Scientist: The binder covers a strand, a short helix and neighbouring loops on its target, a multiubiquitin domain-containing protein from Actinomycetota. The binder is a nanobody, numbered sequentially rather than by an antibody scheme.

The target sequence is MAIESQAVPATREKDKEYAIVVNAQSFTVTTREVTFGQIVKLAFGAEVDDPDKTFTITYRKSDDARHDGTLVEGGTVKVKNGTVFNVTSTTRS

The starting design is QVQLQESGGGSVQAGGSLKLSCAASGRSFSELDIGWFRQAPGQDREFVATIFSDGVMFYADSVKGRFTISRDNAKNTGYLQMNSLKPEDTAVYYCAANTLGRPGRLRLYYYWGQGTQVTVSS

Here is the predicted structure of the unmutated complex.
Amino acid sequence: MAIESQAVPATREKDKEYAIVVNAQSFTVTTREVTFGQIVKLAFGAEVDDPDKTFTITYRKSDDARHDGTLVEGGTVKVKNGTVFNVTSTTRS
Amino acid sequence: QVQLQESGGGSVQAGGSLKLSCAASGRSFSELDIGWFRQAPGQDREFVATIFSDGVMFYADSVKGRFTISRDNAKNTGYLQMNSLKPEDTAVYYCAANTLGRPGRLRLYYYWGQGTQVTVSS
């Protein structure tokens, strides 16, 4: 039986960094789960906030049971090294 | 309202280090996401790093392993430790802040400091 102190589950995401790609640019993140808003900030964080903009996020090679999909507001994606996000913006007219 | 003031910029030779500070006032610092951006003459402002209110950190690939973002909520201050500086790191560095967006609400960085110059000579 292993000593309980070192049996802390390997699911501790704080101990890892992940290399991801957002719109063909590489980033390092210190969390296994990323949110919609966090990914938008990586893609468009230098731009002026515009309440009329909407964003669409697709992802590939995630660590979710579904490896590919759409990240919606309120959702998260489990990442691994090599997870790719594509973010597009649309301004409502 | 949040007001941000950067400090710690200056001139160093390539390979040197600087530590930037971003002092925040006007709102609870612990609720802010803090980002660092930089802008070289004639170029667009570029993302460097962010530390979210929950402590999650994101880094641009160009600074990964050389720069470390941090925060001290007790001092209402964010930091950017910059090591192994290169001439290409020469820019005005801006601190930016936003509250953590709720699901369904997107809020890019709204509050910006005035900037601090970093100059790296070869």

Colleague: Its CDR2 lies along the target strand around T28, while CDR3 reaches the helix carrying K41 and the loop carrying D49. Every structure, gain, loss and tie here is computed rather than measured.

Scientist: Mutations are always in the binder, each made on the best design so far, the parent sequence. Take F58L/Y109Q. F58 rests against target V29, Q38 and L42, and Y109 against target K41 and G45.

Colleague: This variant is far less likely to bind, by the model, and has no reliable pose. Losing two rings may remove too much packing surface, though either mutation could be responsible.

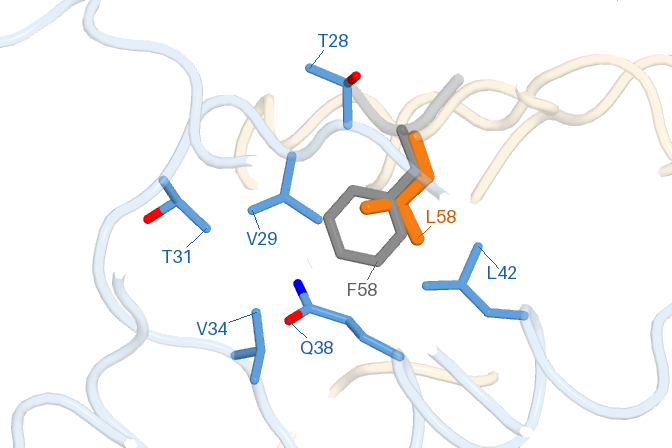
F58L near target V29, Q38 and L42, with the old side chain gray, the new one orange and target residues blue. In every panel, a dashed line is a polar contact in that particular model; the text counts only contacts that most of the models share.

Scientist: What about F52L/L108R? F52 lies against target Q38 and K41, and L108 against target F44 and D49.

Colleague: It comes out far behind in the prediction. Its placement is uncertain, so I can only suggest that the smaller leucine covers the helix poorly, or that arginine fits badly beside target F44.

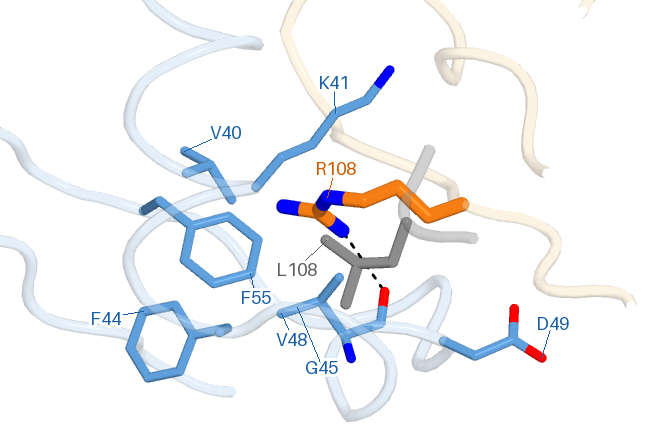
L108R with target K41, F44 and D49.

Scientist: And F58M/R105T? F58 meets target V29, Q38 and L42, while R105 has no lasting contact.

Colleague: That is a better predicted binder, and it becomes the parent sequence. M58 keeps the same partners, and T105 also makes no lasting contact. Flexible methionine may settle more comfortably between strand and helix, but the contacts don't show which mutation helps.

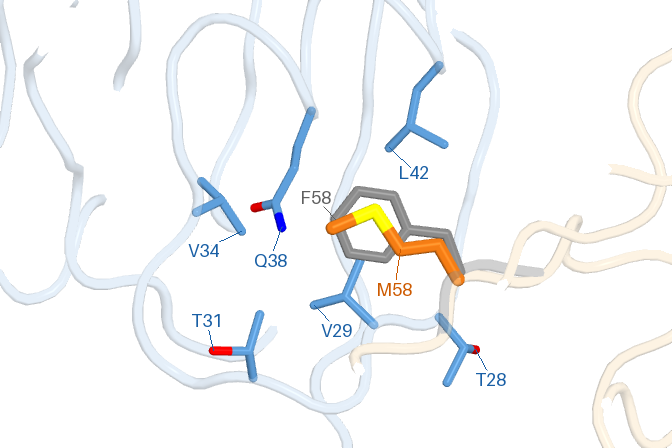
F58M among target V29, Q38 and L42.

Scientist: Next is N98K/L108G. N98 only grazes target K41, and L108 sits against the target's F44 region.

Colleague: The pair is predicted to destabilize the complex greatly, leaving no trustworthy pose. Lysine could repel target K41, and glycine gives up leucine's side chain altogether.

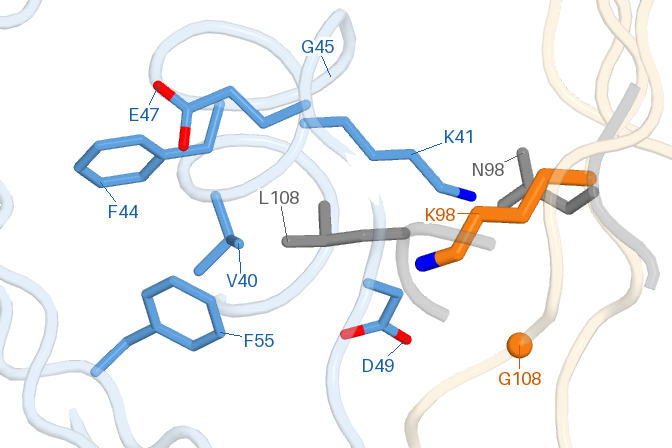
L108G/N98K laid onto the earlier design's pose, near target K41, F44 and D49.

Scientist: How does Y59M/Y110W fare? Y59 forms a backbone hydrogen bond with target T28, and Y110 has no consistent partner.

Colleague: It is a much poorer predicted binder. Yet M59 keeps the backbone bond, and W110 both touches and hydrogen-bonds to target D49. The contacts don't explain the loss, and an added bond evidently guarantees nothing.

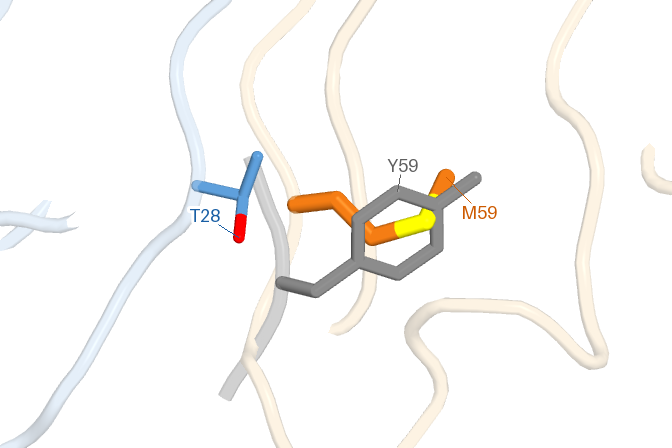
Y59M beside target T28.

Scientist: Consider F52I/L108P, replacing the ring against target Q38 and K41 and the leucine by target F44.

Colleague: The prediction puts it far behind, without a dependable arrangement. Isoleucine lacks the ring's flat face, and proline may bend CDR3 unfavorably.

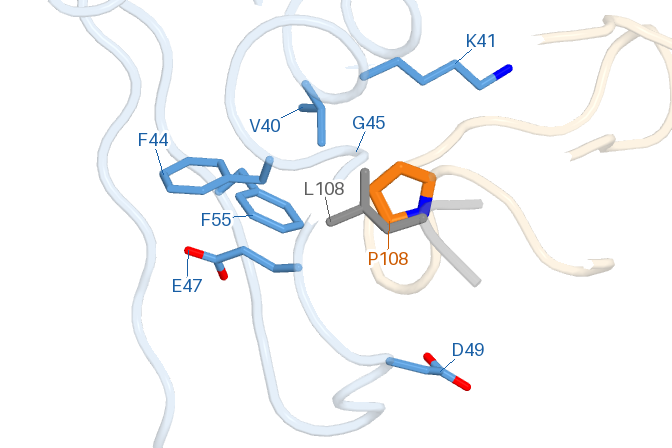
L108P near target F44, D49 and F55.

Scientist: Then D33M/Y109F? D33, in CDR1, forms a salt bridge with target K41. In this parent sequence, Y109 just brushes target D49.

Colleague: By the model, it is much less likely to bind, and no clear pose emerges. I suspect the missing charge, since methionine cannot form that salt bridge, but the lost tyrosine hydroxyl may matter too.

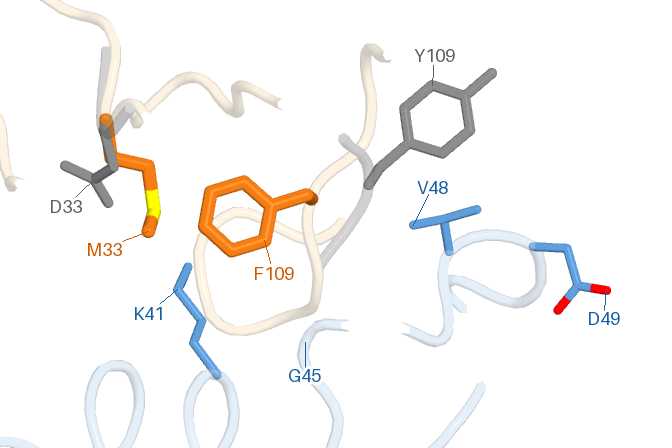
Y109F/D33M with target K41, G45 and D49.

Scientist: What of M57T/R107E? M57 lies against target T30 and hydrogen-bonds to it through the backbone. R107 now only skims target K41 and D49.

Colleague: They are predicted to destabilize the complex severely. With the pose unresolved, the reasons are guesses: glutamate may repel target D49, or threonine may cover target T30 less well.

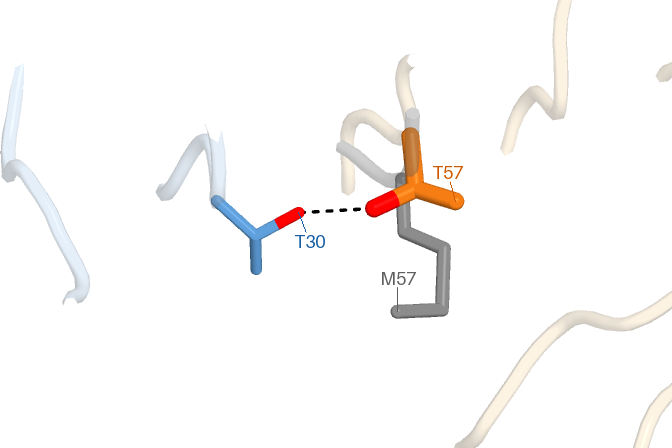
M57T beside target T30.

Scientist: Now M58W/L106V. M58 nestles among target V29, Q38 and L42, and L106 touches target F36.

Colleague: This is a far poorer predicted binder, which the model cannot place with confidence. Tryptophan may be too large for a space that accepts methionine and phenylalanine, and valine shortens the reach of position 106.

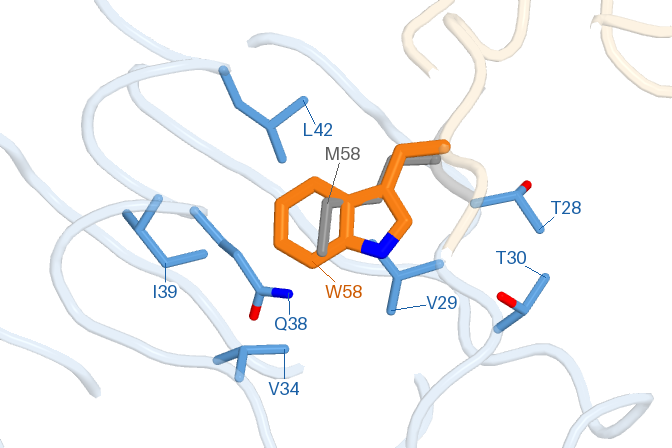
M58W among target V29, Q38, I39 and L42.

Scientist: And R107G/Y110R? R107 has those faint contacts with target K41 and D49, and Y110 has nothing steady.

Colleague: This one comes out ahead in the prediction and is the new parent sequence. R110 forms a salt bridge with target D49, while G107 lightly meets target G37, V40 and K41. The positive charge may be better placed at 110, and glycine may let CDR3 approach the helix. Their shares can't be separated.

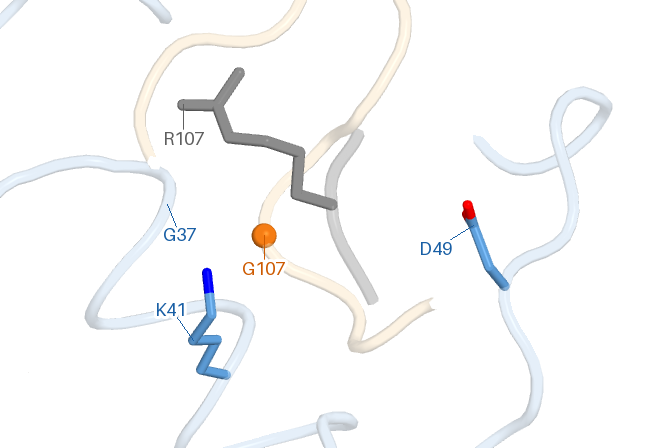
R107G near target G37, K41 and D49.

Scientist: What happens with M57F/L108W? M57 holds target T30, and L108 touches target F44, D49 and F55.

Colleague: The model makes it far less likely to bind. F57 keeps the bonds to target T30 and adds target V8. W108 leaves target F44, touching E47, D49, K53 and F55 instead. Binder R45 and W112 lose target A46, and binder K64 loses its salt bridge with target E17. The extra bulk may shift the whole nanobody.

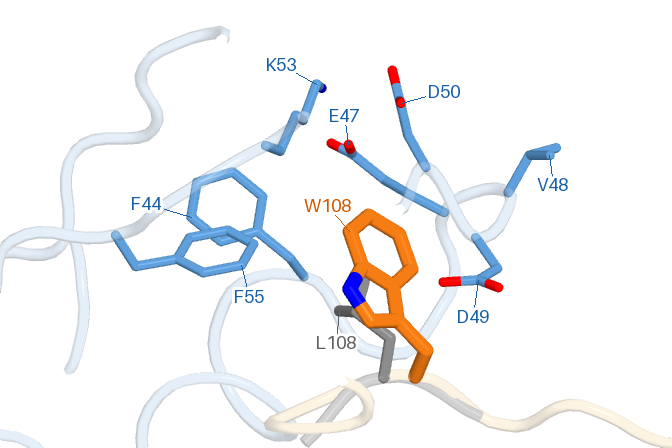
L108W among target F44, E47, D49, K53 and F55.

Scientist: Take N98D/R110S. N98 has no persistent contact here, and R110 makes the salt bridge with target D49.

Colleague: These are predicted to stabilize the complex, so both are carried forward. D98 lies against target K41 and forms a salt bridge with it. S110 hydrogen-bonds to target D49, which also gains a salt bridge from binder R102, although binder W112 loses target A46. The gain plausibly comes from pairing both target charges at once.

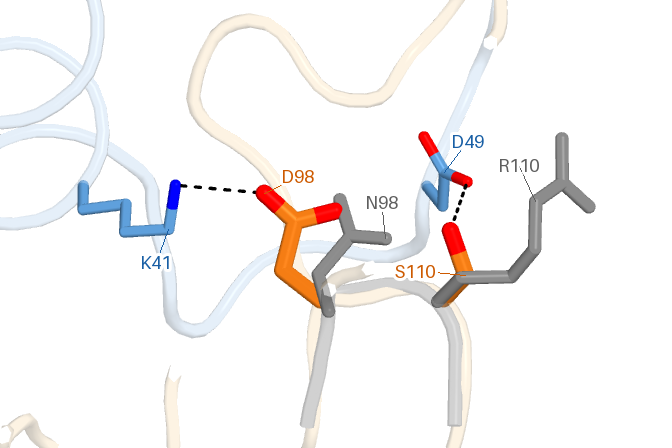
R110S/N98D with target K41 and D49.

Scientist: How about L108Q/S110R? L108 contacts target F44, D49 and F55, and S110 has its hydrogen bond to target D49.

Colleague: The prediction is about level, so the parent sequence stays. Q108 still touches target D49 and F55, and hydrogen-bonds to the backbone of target F44, V48 and D50. R110 hardly reaches target D49. The new bonds may offset what is lost, which suggests that position 108 can be polar if it finds partners.

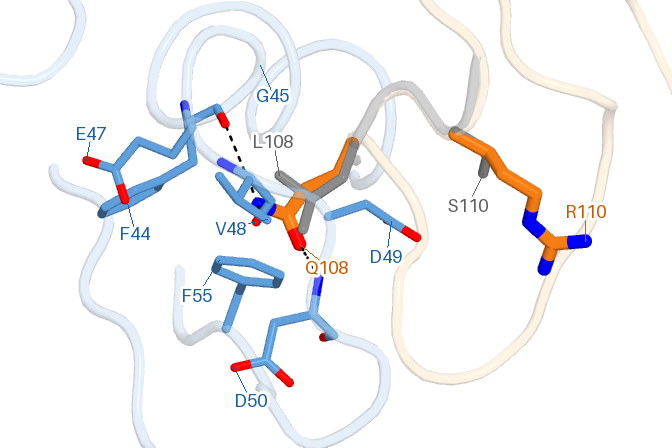
L108Q/S110R with target F44, V48, D49, D50 and F55.

Scientist: Next, V56L/S110D. V56 leans on target T31, and S110 bonds to target D49.

Colleague: It falls far behind in the prediction. L56 still meets target T31, and binder L106 gains target F36, but D110 puts a negative charge beside target D49. Repulsion in place of a hydrogen bond is the likelier cause.

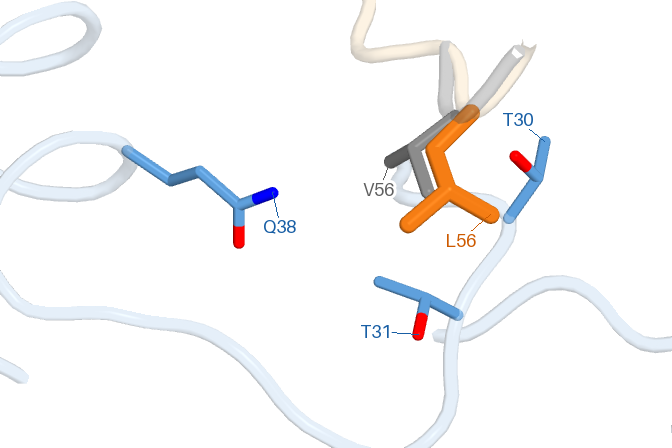
V56L near target T30, T31 and Q38.

Scientist: And G55Y/P103R? G55 scarcely touches target T30, and P103 makes no regular contact.

Colleague: It is about as likely to bind as the parent sequence, by the model, and isn't kept. Y55 only grazes target T30, R103 finds no steady partner, and binder R102 loses its salt bridge with target D49. Both positions seem peripheral, and that bridge may be dispensable.

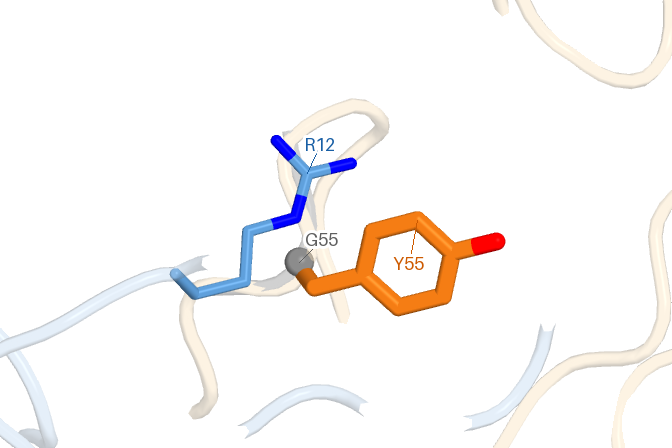
G55Y near target R12, with the old binder laid onto the new pose.

Scientist: What about D98Y/P103D? D98 has the salt bridge with target K41, while P103 stays clear of the target.

Colleague: That makes a much poorer predicted binder. Y98 touches target K41 without pairing its charge, and D103 engages nothing. Binder R102 loses its bridge to target D49, and binder W112 replaces R45 against target A46. Since the R102 bridge can disappear at little cost, the lost acid at 98 is my main suspect.

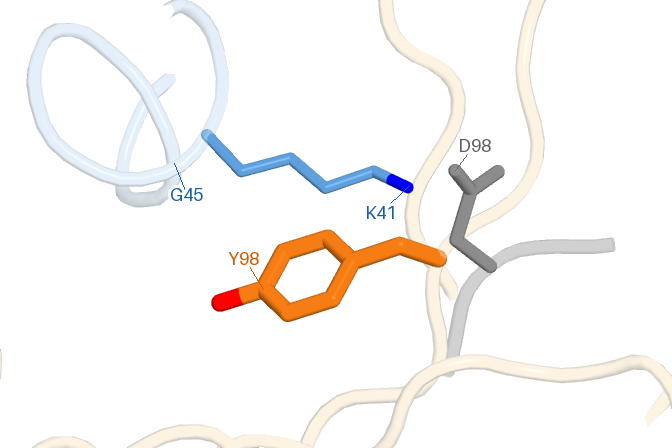
D98Y with target K41 and G45.

Scientist: Consider F52S/M57F. F52 covers target Q38 and K41, and M57 holds target T30.

Colleague: A large destabilization of the complex is predicted. S52 loses steady contact, while F57 retains the interactions with target T30. That points toward the missing ring at 52, although F57 appears in another losing variant and can't be cleared.

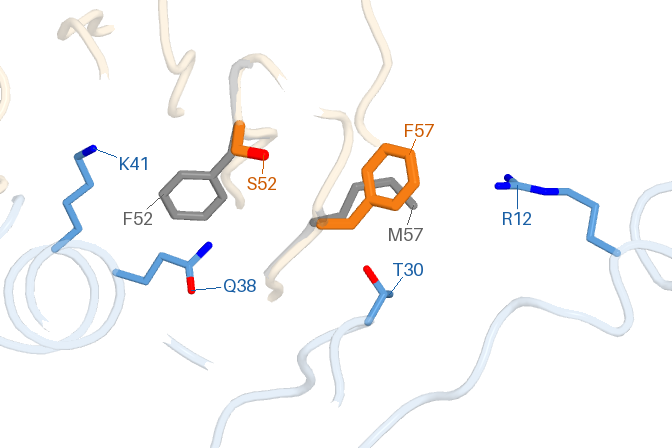
M57F/F52S with target T30, Q38 and K41.

Scientist: Then M57P/G107I? M57 makes its backbone bonds to target T30, and G107 skims target G37, V40, K41 and G45.

Colleague: It is far less likely to bind, by the model, and its pose is unsettled. Proline has no backbone NH to donate, which could break the pairing with target T30, and branched isoleucine may crowd the helix.

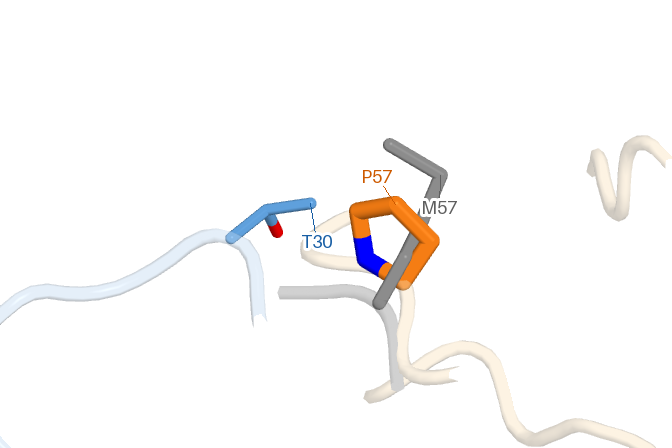
M57P laid onto the earlier design's pose, beside target T30.

Scientist: And P103E/L108N? P103 has no stable partner, and L108 touches target F44, D49 and F55.

Colleague: This variant comes out behind in the prediction. E103 makes no steady contact, and N108 keeps only target D49. Asparagine may be too short for the backbone bonds that glutamine makes, so it loses both aromatic partners without compensation.

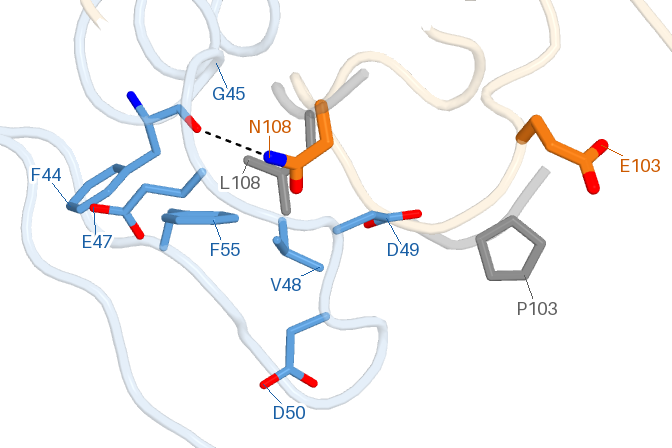
L108N/P103E with target F44, D49 and F55.

Scientist: Which design is best overall?

Colleague: The one carrying F58M/N98D/R105T/R107G/Y110S relative to the start. It is a far better predicted binder, with a confidently modelled interface.

Its sequence is QVQLQESGGGSVQAGGSLKLSCAASGRSFSELDIGWFRQAPGQDREFVATIFSDGVMMYADSVKGRFTISRDNAKNTGYLQMNSLKPEDTAVYYCAADTLGRPGTLGLYSYWGQGTQVTVSS

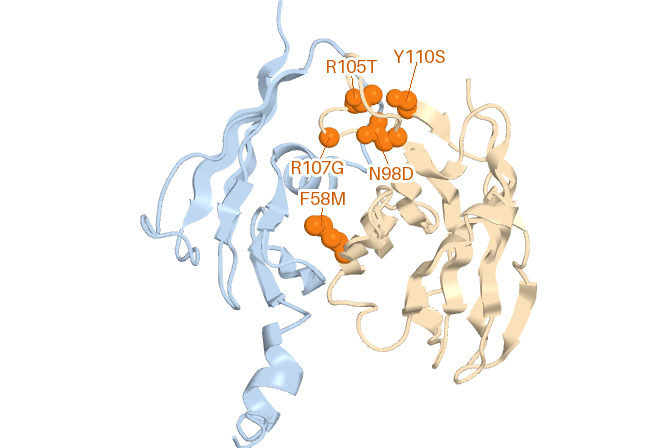
The whole final complex, with the target pale blue, the binder pale orange and side chains that differ from the start as orange spheres.

Scientist: So what does this target want from a binder?

Colleague: Because the mutations come in pairs, single-position preferences remain inferences. The predictions favor backbone pairing from binder positions 57, 59 and 61 to target T30, T28 and S26. Around it they favor nonpolar cover: binder F52 over target Q38 and K41, M58 among target V29, Q38 and L42, and the unchanged framework F37 and F47 against the target surface nearby.

They also favor matched charges, with acids at binder 33 and 98 for target K41, and a hydrogen-bond donor such as serine at binder 110 for target D49, which binder R102 also reaches. Elsewhere in CDR3, they favor glycine at 107, tyrosine at 109 against the helix's K41, and leucine at 108 against target F44 and F55, with glutamine a possible substitute.

In the binder, the predictions argue against lysine at 98, an acid at 110, losing the ring at 52, proline at 57, tryptophan at 58, and anything at 108 that is too short, rigid or bulky to sit where leucine does.